# Side-chain swaps in a minibinder against a Carnobacteriaceae DUF6877 protein

The target was a DUF6877 domain-containing protein from Carnobacteriaceae.

Target sequence: MSYEKEIVKALENVPNDIALPVLMDINMRITGWIAGGGNPNDDYIKQQVRYAKNIGQKYGQQKKPLTAGKQSQ

Starting binder sequence: MEELRELAKKFLEAFKSMPGSIRGLSADEIREIVLKEALKSGIVNKGFIFKFLNKAAAKRRKLSVEELEEILEEALEEQIEEEEEEEE

The predicted pose of the binder on its target:
Amino acid sequence: MSYEKEIVKALENVPNDIALPVLMDINMRITGWIAGGGNPNDDYIKQQVRYAKNIGQKYGQQKKPLTAGKQSQ
Amino acid sequence: MEELRELAKKFLEAFKSMPGSIRGLSADEIREIVLKEALKSGIVNKGFIFKFLNKAAAKRRKLSVEELEEILEEALEEQIEEEEEEEE
């Protein structure tokens, strides 16, 4: 899976008012990195994927149950 | 699919309305317009939006409205193909 698809996937369940600014920020960072001669397979690009995943974990909304285990009281 | 075409149309119309569009739009201006329009419209396809932004930024210069239209069309076609392949 390309880094672009990994980033989009990580933000899939994040509210748009958070996810879209994050996509814009990542776009700016990666584009500037490559324009400066950076390699798209570099560790800097992998950091952006991890950043997107961290945002997804912090702000992501669970839209479907993964395993609907009983949450007994 | 019809939502993707509508979103692309809304982006193009927004680009055309910008006062700076005569000289071309910078990457910062393009990102700002796309953000505002997507949130206003409520039509959000993160894959298409990110694909378009990456294609536009790869040009590494200001882009005319005509160039942005071409890039939007390219991103739209690619996103539709990817979504159709995933459904199969």

All structures and binding outcomes described here were computed by prediction, not measured.

## Helix 3 and its surroundings

The first mutant was R31Q+L53K. Binder Arg31 had lain against target Met24 and Met28, Leu53 against Met24, and both had hydrogen-bonded to target Asn27. The mutant was predicted to underperform the starting design. Gln31 made no lasting contact and Lys53 touched only Asn27, so poorer coverage of the greasy methionines may have contributed.

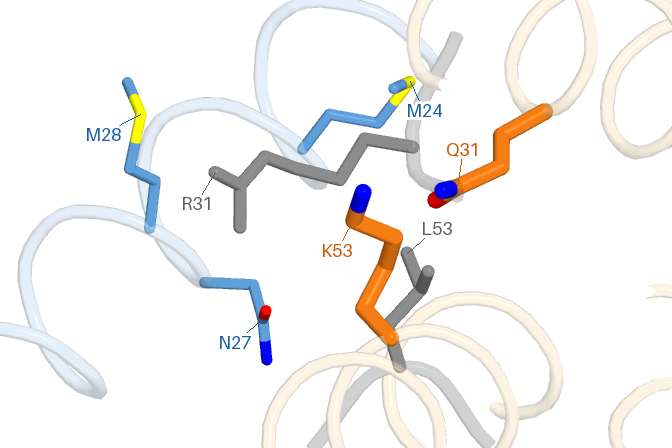
R31Q+L53K near target Met24, Asn27 and Met28, with old side chains gray, new ones orange and target residues blue. These views use one predicted model apiece and draw its polar contacts as dashes; the description keeps to bonds found in a majority of the models.

R31N+G47A shortened Arg31 and added a methyl at binder Gly47, which had grazed target Val8. It was classed as neutral for predicted affinity. Asn31 retained only target Met24, while Ala47 met Val8. Arginine appeared dispensable, unless the added packing compensated.

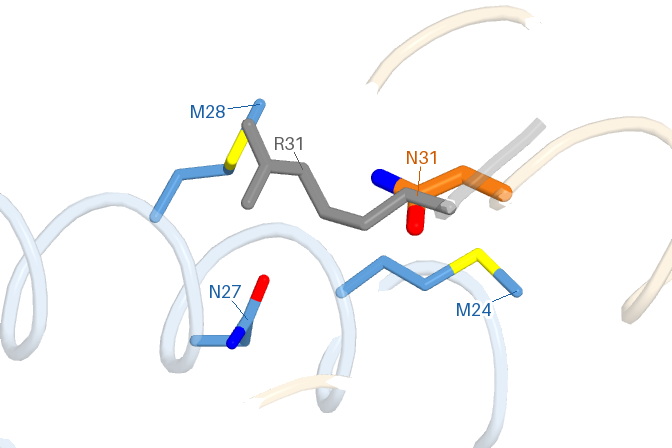
R31N near target Met24, Asn27 and Met28.

L35Q+A38M replaced binder Leu35, which rested on target Leu20 and Pro21, and Ala38, which skimmed Leu20. According to the prediction, it bound no differently from the start. Gln35 kept both partners and added target Met24, and Met38 reached Leu20, suggesting that this patch tolerated some polarity.

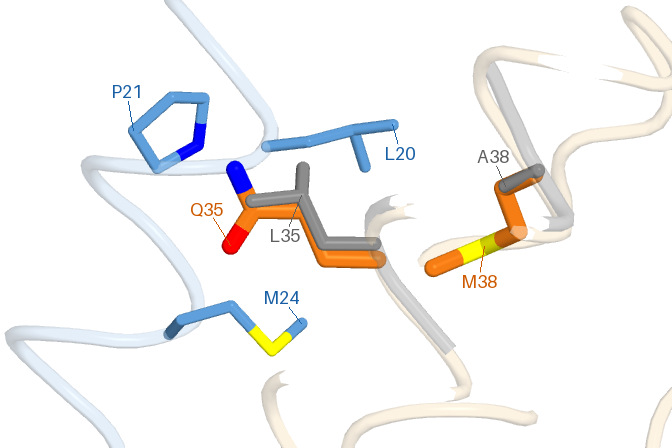
L35Q+A38M near target Leu20, Pro21 and Met24.

## Helix 4 and the adjoining loop

N54Q+R60K altered binder Asn54, hydrogen-bonded to target Glu4 and Asn27, and Arg60, a loop residue against target Ala35. With both in place, modelled binding stayed about the same. Gln54 kept those bonds and added one to target Tyr3, and Lys60 still touched Ala35. Both swaps preserved the original chemistry.

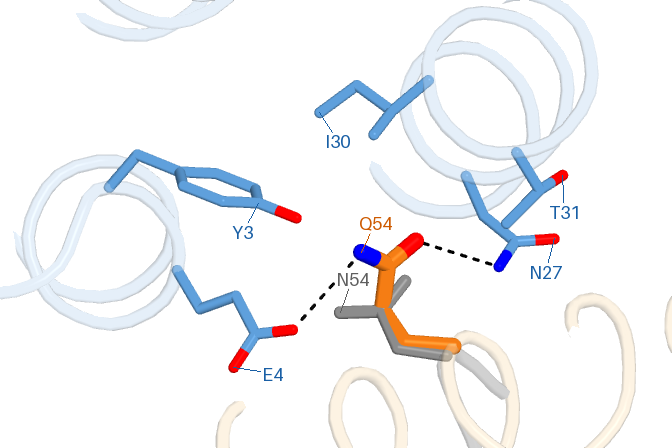
N54Q near target Tyr3, Glu4, Asn27, Ile30 and Thr31.

K46V+N54D changed Asn54 again, along with binder Lys46, which had touched target Leu11, Ala19 and Leu23 and hydrogen-bonded to Asn16. The computed effect on binding was strongly unfavorable. Val46 contacted target Val8 and Leu23. Asp54 lost both hydrogen bonds and placed a negative charge beside target Glu4, making repulsion a plausible cause.

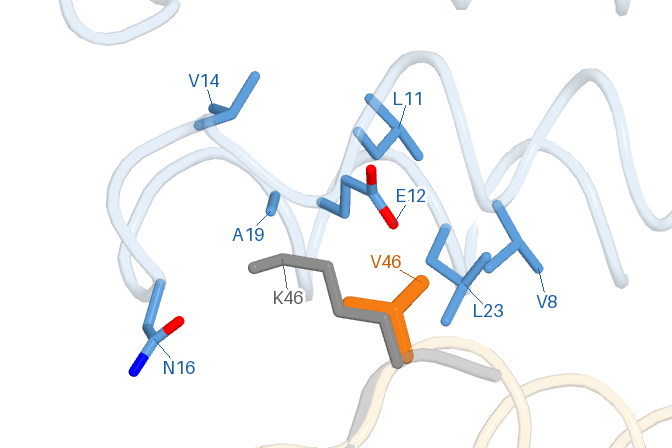
K46V near target Val8, Leu11, Glu12, Val14, Asn16, Ala19 and Leu23.

F50I+A57Y replaced binder Phe50, whose ring lay among target Glu4, Ile7, Val8, Leu23, Ile26 and Asn27, and Ala57, which faced target Thr31. It showed a loss in predicted affinity. Ile50 no longer reached Ile7, Val8 or Ile26, while Tyr57 spread onto target Asn27 and Met28. An underfilled pocket at 50 or crowding at 57 could have been responsible.

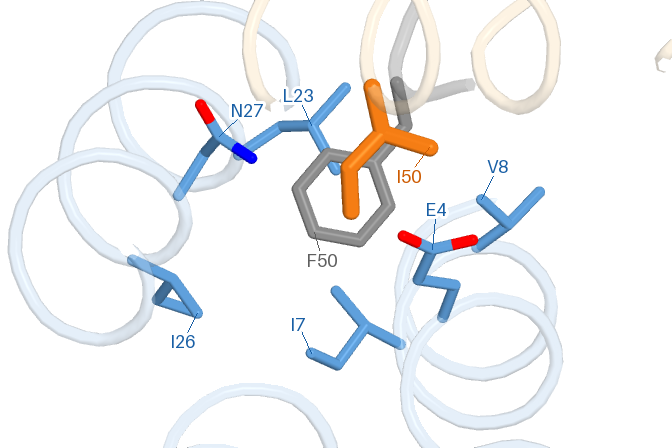
F50I near target Glu4, Ile7, Val8, Leu23, Ile26 and Asn27.

K46L+R60G removed the binder lysine beside target Leu11 and Asn16 and the arginine against Ala35. The mutant was predicted to match the starting design. Leu46 nestled against target Leu11, Leu20 and Leu23, and Gly60 lost contact. Nonpolar packing may have made up for what was lost.

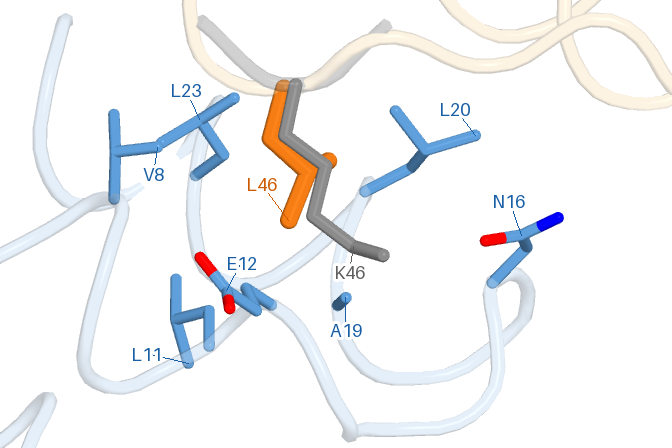
K46L near target Val8, Leu11, Glu12, Asn16, Ala19, Leu20 and Leu23.

L39M+K46A truncated Lys46 and replaced binder Leu39, which had touched target Asn16 and Leu20. The prediction classed it as affinity-neutral. Met39 additionally reached target Asp17, while Ala46 touched only Val8. The lysine's hydrogen bond again seemed expendable.

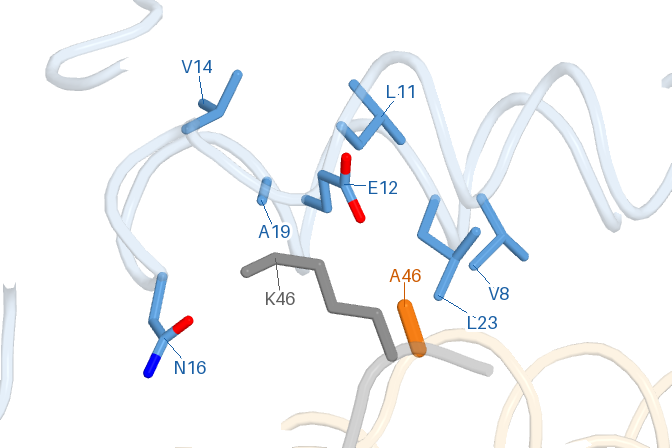
K46A near target Val8, Leu11, Glu12, Val14, Asn16, Ala19 and Leu23.

## Helix 4 and contacts with the target's N-terminal helix

G47F+E82D put a ring at binder Gly47, near target Val8, and shortened Glu82 in helix 5, which lay against target Lys5. Predicted binding was no different from the start. Phe47 covered Lys5 and Val8, while Asp82 nearly lost Lys5. The added surface brought no evident net benefit.

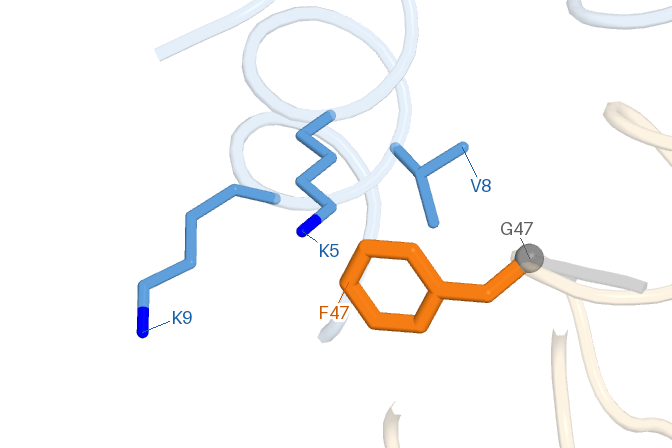
G47F near target Lys5, Val8 and Lys9.

K46N+F50L shrank two binder residues that flanked target Leu23. With these swaps, modelled binding remained about level. Asn46 touched target Val8 and Leu23, and Leu50 kept only Glu4, Leu23 and Asn27. Binder Ile49 came against Leu23, perhaps offsetting the loss of the ring.

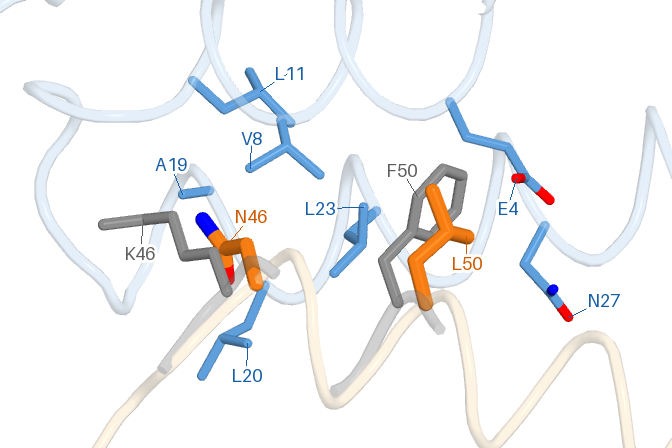
K46N+F50L near target Glu4, Val8, Leu11, Ala19, Leu20, Leu23 and Asn27.

K46T+G47Y replaced the binder lysine against target Leu11 and the glycine near Val8. Its predicted effect was unfavorable. Thr46 contacted target Val8 and Leu23, and Tyr47 contacted Lys5 and Val8. Tolerated mutants had made the same contacts, so these did not explain the decline, although β-branched threonine is generally a poor helix former.

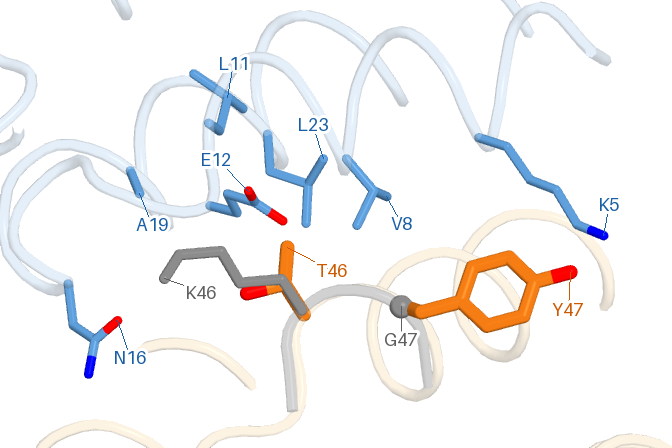
K46T+G47Y near target Lys5, Val8, Leu11, Glu12, Asn16, Ala19 and Leu23.

## Helix 4 facing target Asn27 to Ala35

N54T+A58L altered binder Asn54, the partner of target Glu4 and Asn27, and Ala58, which had no consistent contact. It produced a large gain in predicted affinity and became the best design so far. Thr54 kept the Asn27 bond and leaned on target Thr31, to which binder Arg31 now hydrogen-bonded. Leu58 covered target Thr31, Ile34 and Ala35. Burying this largely nonpolar patch probably helped, though neither swap was tested alone.

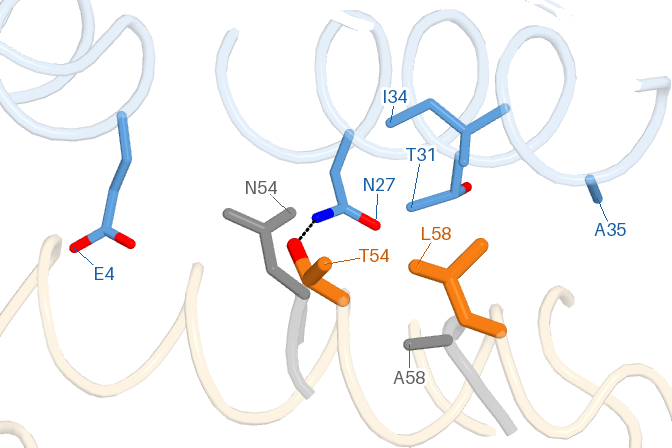
N54T+A58L near target Glu4, Asn27, Thr31, Ile34 and Ala35.

On that design, T54N+L58S restored asparagine and replaced the leucine covering target Ile34 and Ala35. The mutant was predicted to fall far short of the best design so far. Asn54 regained its bond to target Glu4, but small, polar Ser58 only brushed Thr31. Uncovering the patch was the likely cost.

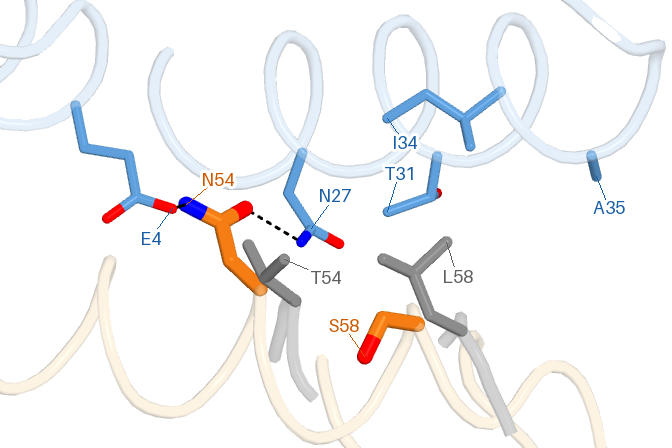
T54N+L58S near target Glu4, Asn27, Thr31, Ile34 and Ala35.

## Flanking positions and the center of the interface

R60I+E82D changed the binder residues against target Ala35 and Lys5, with Glu82 also near target Glu4. It was classed as neutral in predicted binding. Ile60 kept Ala35, and Asp82 formed a salt bridge with Lys5 while remaining near the like-charged Glu4. Both positions appeared permissive.

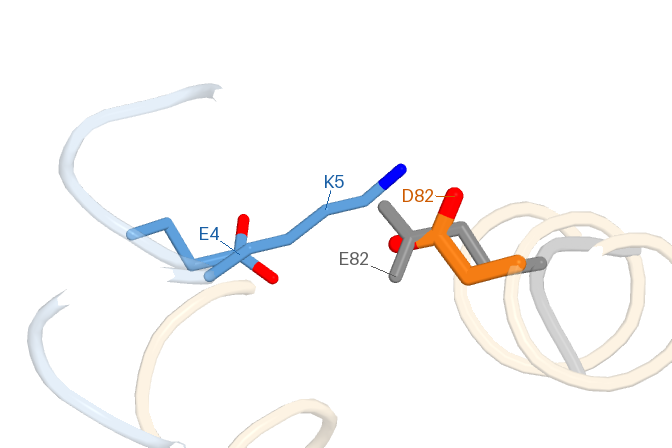
E82D near target Glu4 and Lys5.

F50L+A57V replaced Phe50, now against target Tyr3, Glu4, Leu23 and Asn27, and Ala57, against Thr31. According to the prediction, it bound far worse than the best design so far. Leu50 lost Tyr3, Val57 still touched Thr31, and binder Lys51 lost its salt bridge to Glu4. Because Leu50 had been tolerated earlier, either valine fitted poorly or the ring mattered more in this background.

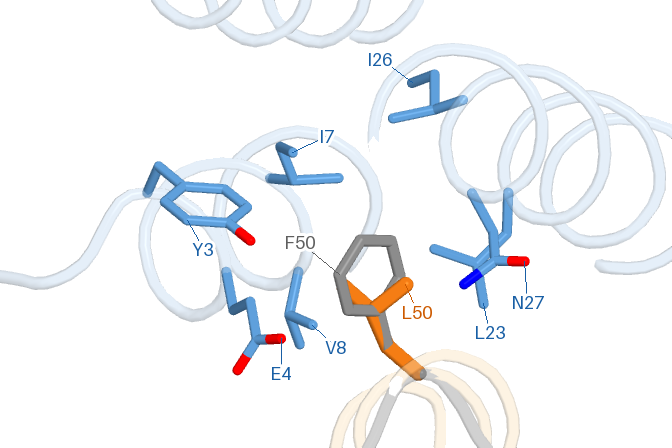
F50L near target Tyr3, Glu4, Ile7, Val8, Leu23, Ile26 and Asn27.

L39I+K51F replaced binder Leu39, against target Asn16 and Leu20, and Lys51, salt-bridged to target Glu4. With both in place, modelled binding was weaker. Ile39 scarcely reached Leu20, and Phe51 touched Glu4 without pairing its charge. Either loss could have accounted for the decline.

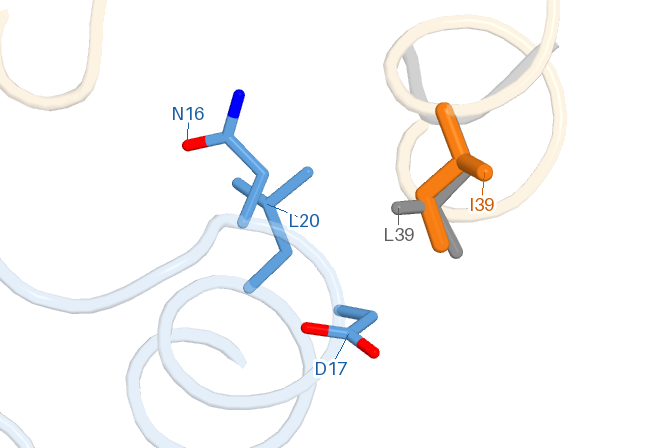
L39I near target Asn16, Asp17 and Leu20.

M1P+K46L changed binder Met1, which had no lasting target contact, and Lys46, then against target Val8, Leu11 and Leu23 and bonded to Asn16. The computed effect was favorable, and this mutant became the best design so far. Pro1 stayed off the target, while Leu46 kept the nonpolar contacts without the hydrogen bond. Leucine plausibly suited these neighbors better than charged lysine, though the earlier K46L+R60G mutant had been neutral and a role for Pro1 was not excluded.

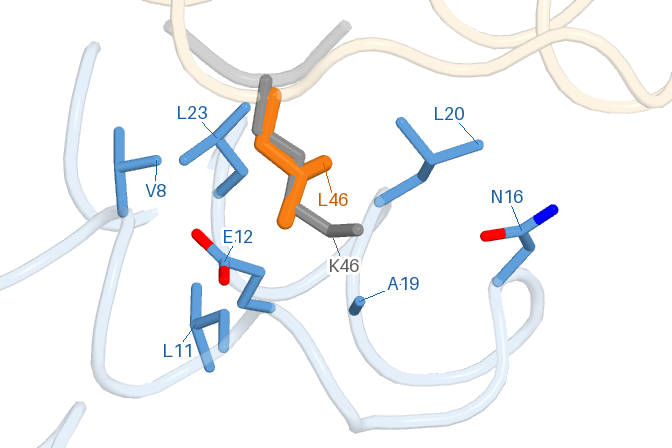
K46L near target Val8, Leu11, Glu12, Asn16, Ala19, Leu20 and Leu23.

From there, F50M+L58V replaced the binder ring against target Tyr3 and Leu23 and the leucine over Thr31, Ile34 and Ala35. It registered a loss in predicted affinity. Met50 traded Tyr3 for target Val8, and Val58 lost contact, apparently too short to reach the patch.

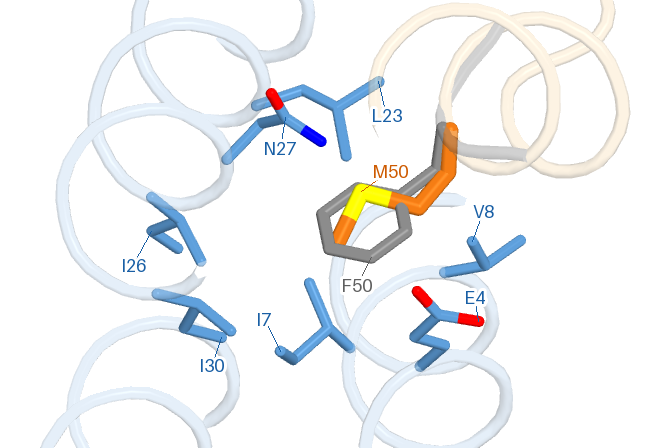
F50M near target Glu4, Ile7, Val8, Leu23, Ile26, Asn27 and Ile30.

## What the predictions favored at this interface

The best design overall carried M1P+K46L+N54T+A58L. It had a confidently modelled interface and was predicted to bind far better than the start.

Final binder sequence: PEELRELAKKFLEAFKSMPGSIRGLSADEIREIVLKEALKSGIVNLGFIFKFLTKAALKRRKLSVEELEEILEEALEEQIEEEEEEEE

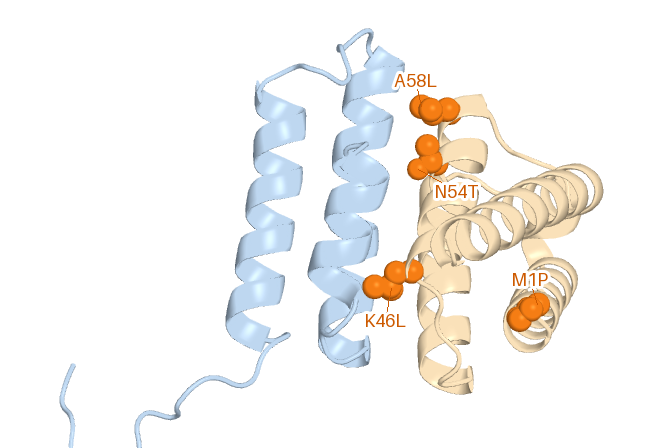
The final complex, with the target pale blue, the binder pale orange and side chains that differ from the start as orange spheres.

The predictions favored a long nonpolar face on binder helix 4: Leu46 against target Val8, Leu11 and Leu23, Phe50 against Tyr3 and Leu23, Leu53 against Met24, and Leu58 over Thr31, Ile34 and Ala35. Between these, they favored an uncharged hydrogen-bonding residue at 54 for target Asn27, alanine at 57, and Lys51 near target Glu4. In helix 3, Arg31, Leu35 and Leu39 covered the target from Leu20 to Met28, each tolerating a substitute. Binder positions 60 and 82 were forgiving.

The features to avoid, all inferred from paired swaps, were a negative charge at 54 beside target Glu4, lysine at 53, larger residues at 57, short ones at 58, and β-branched ones at 39, 46 or 50.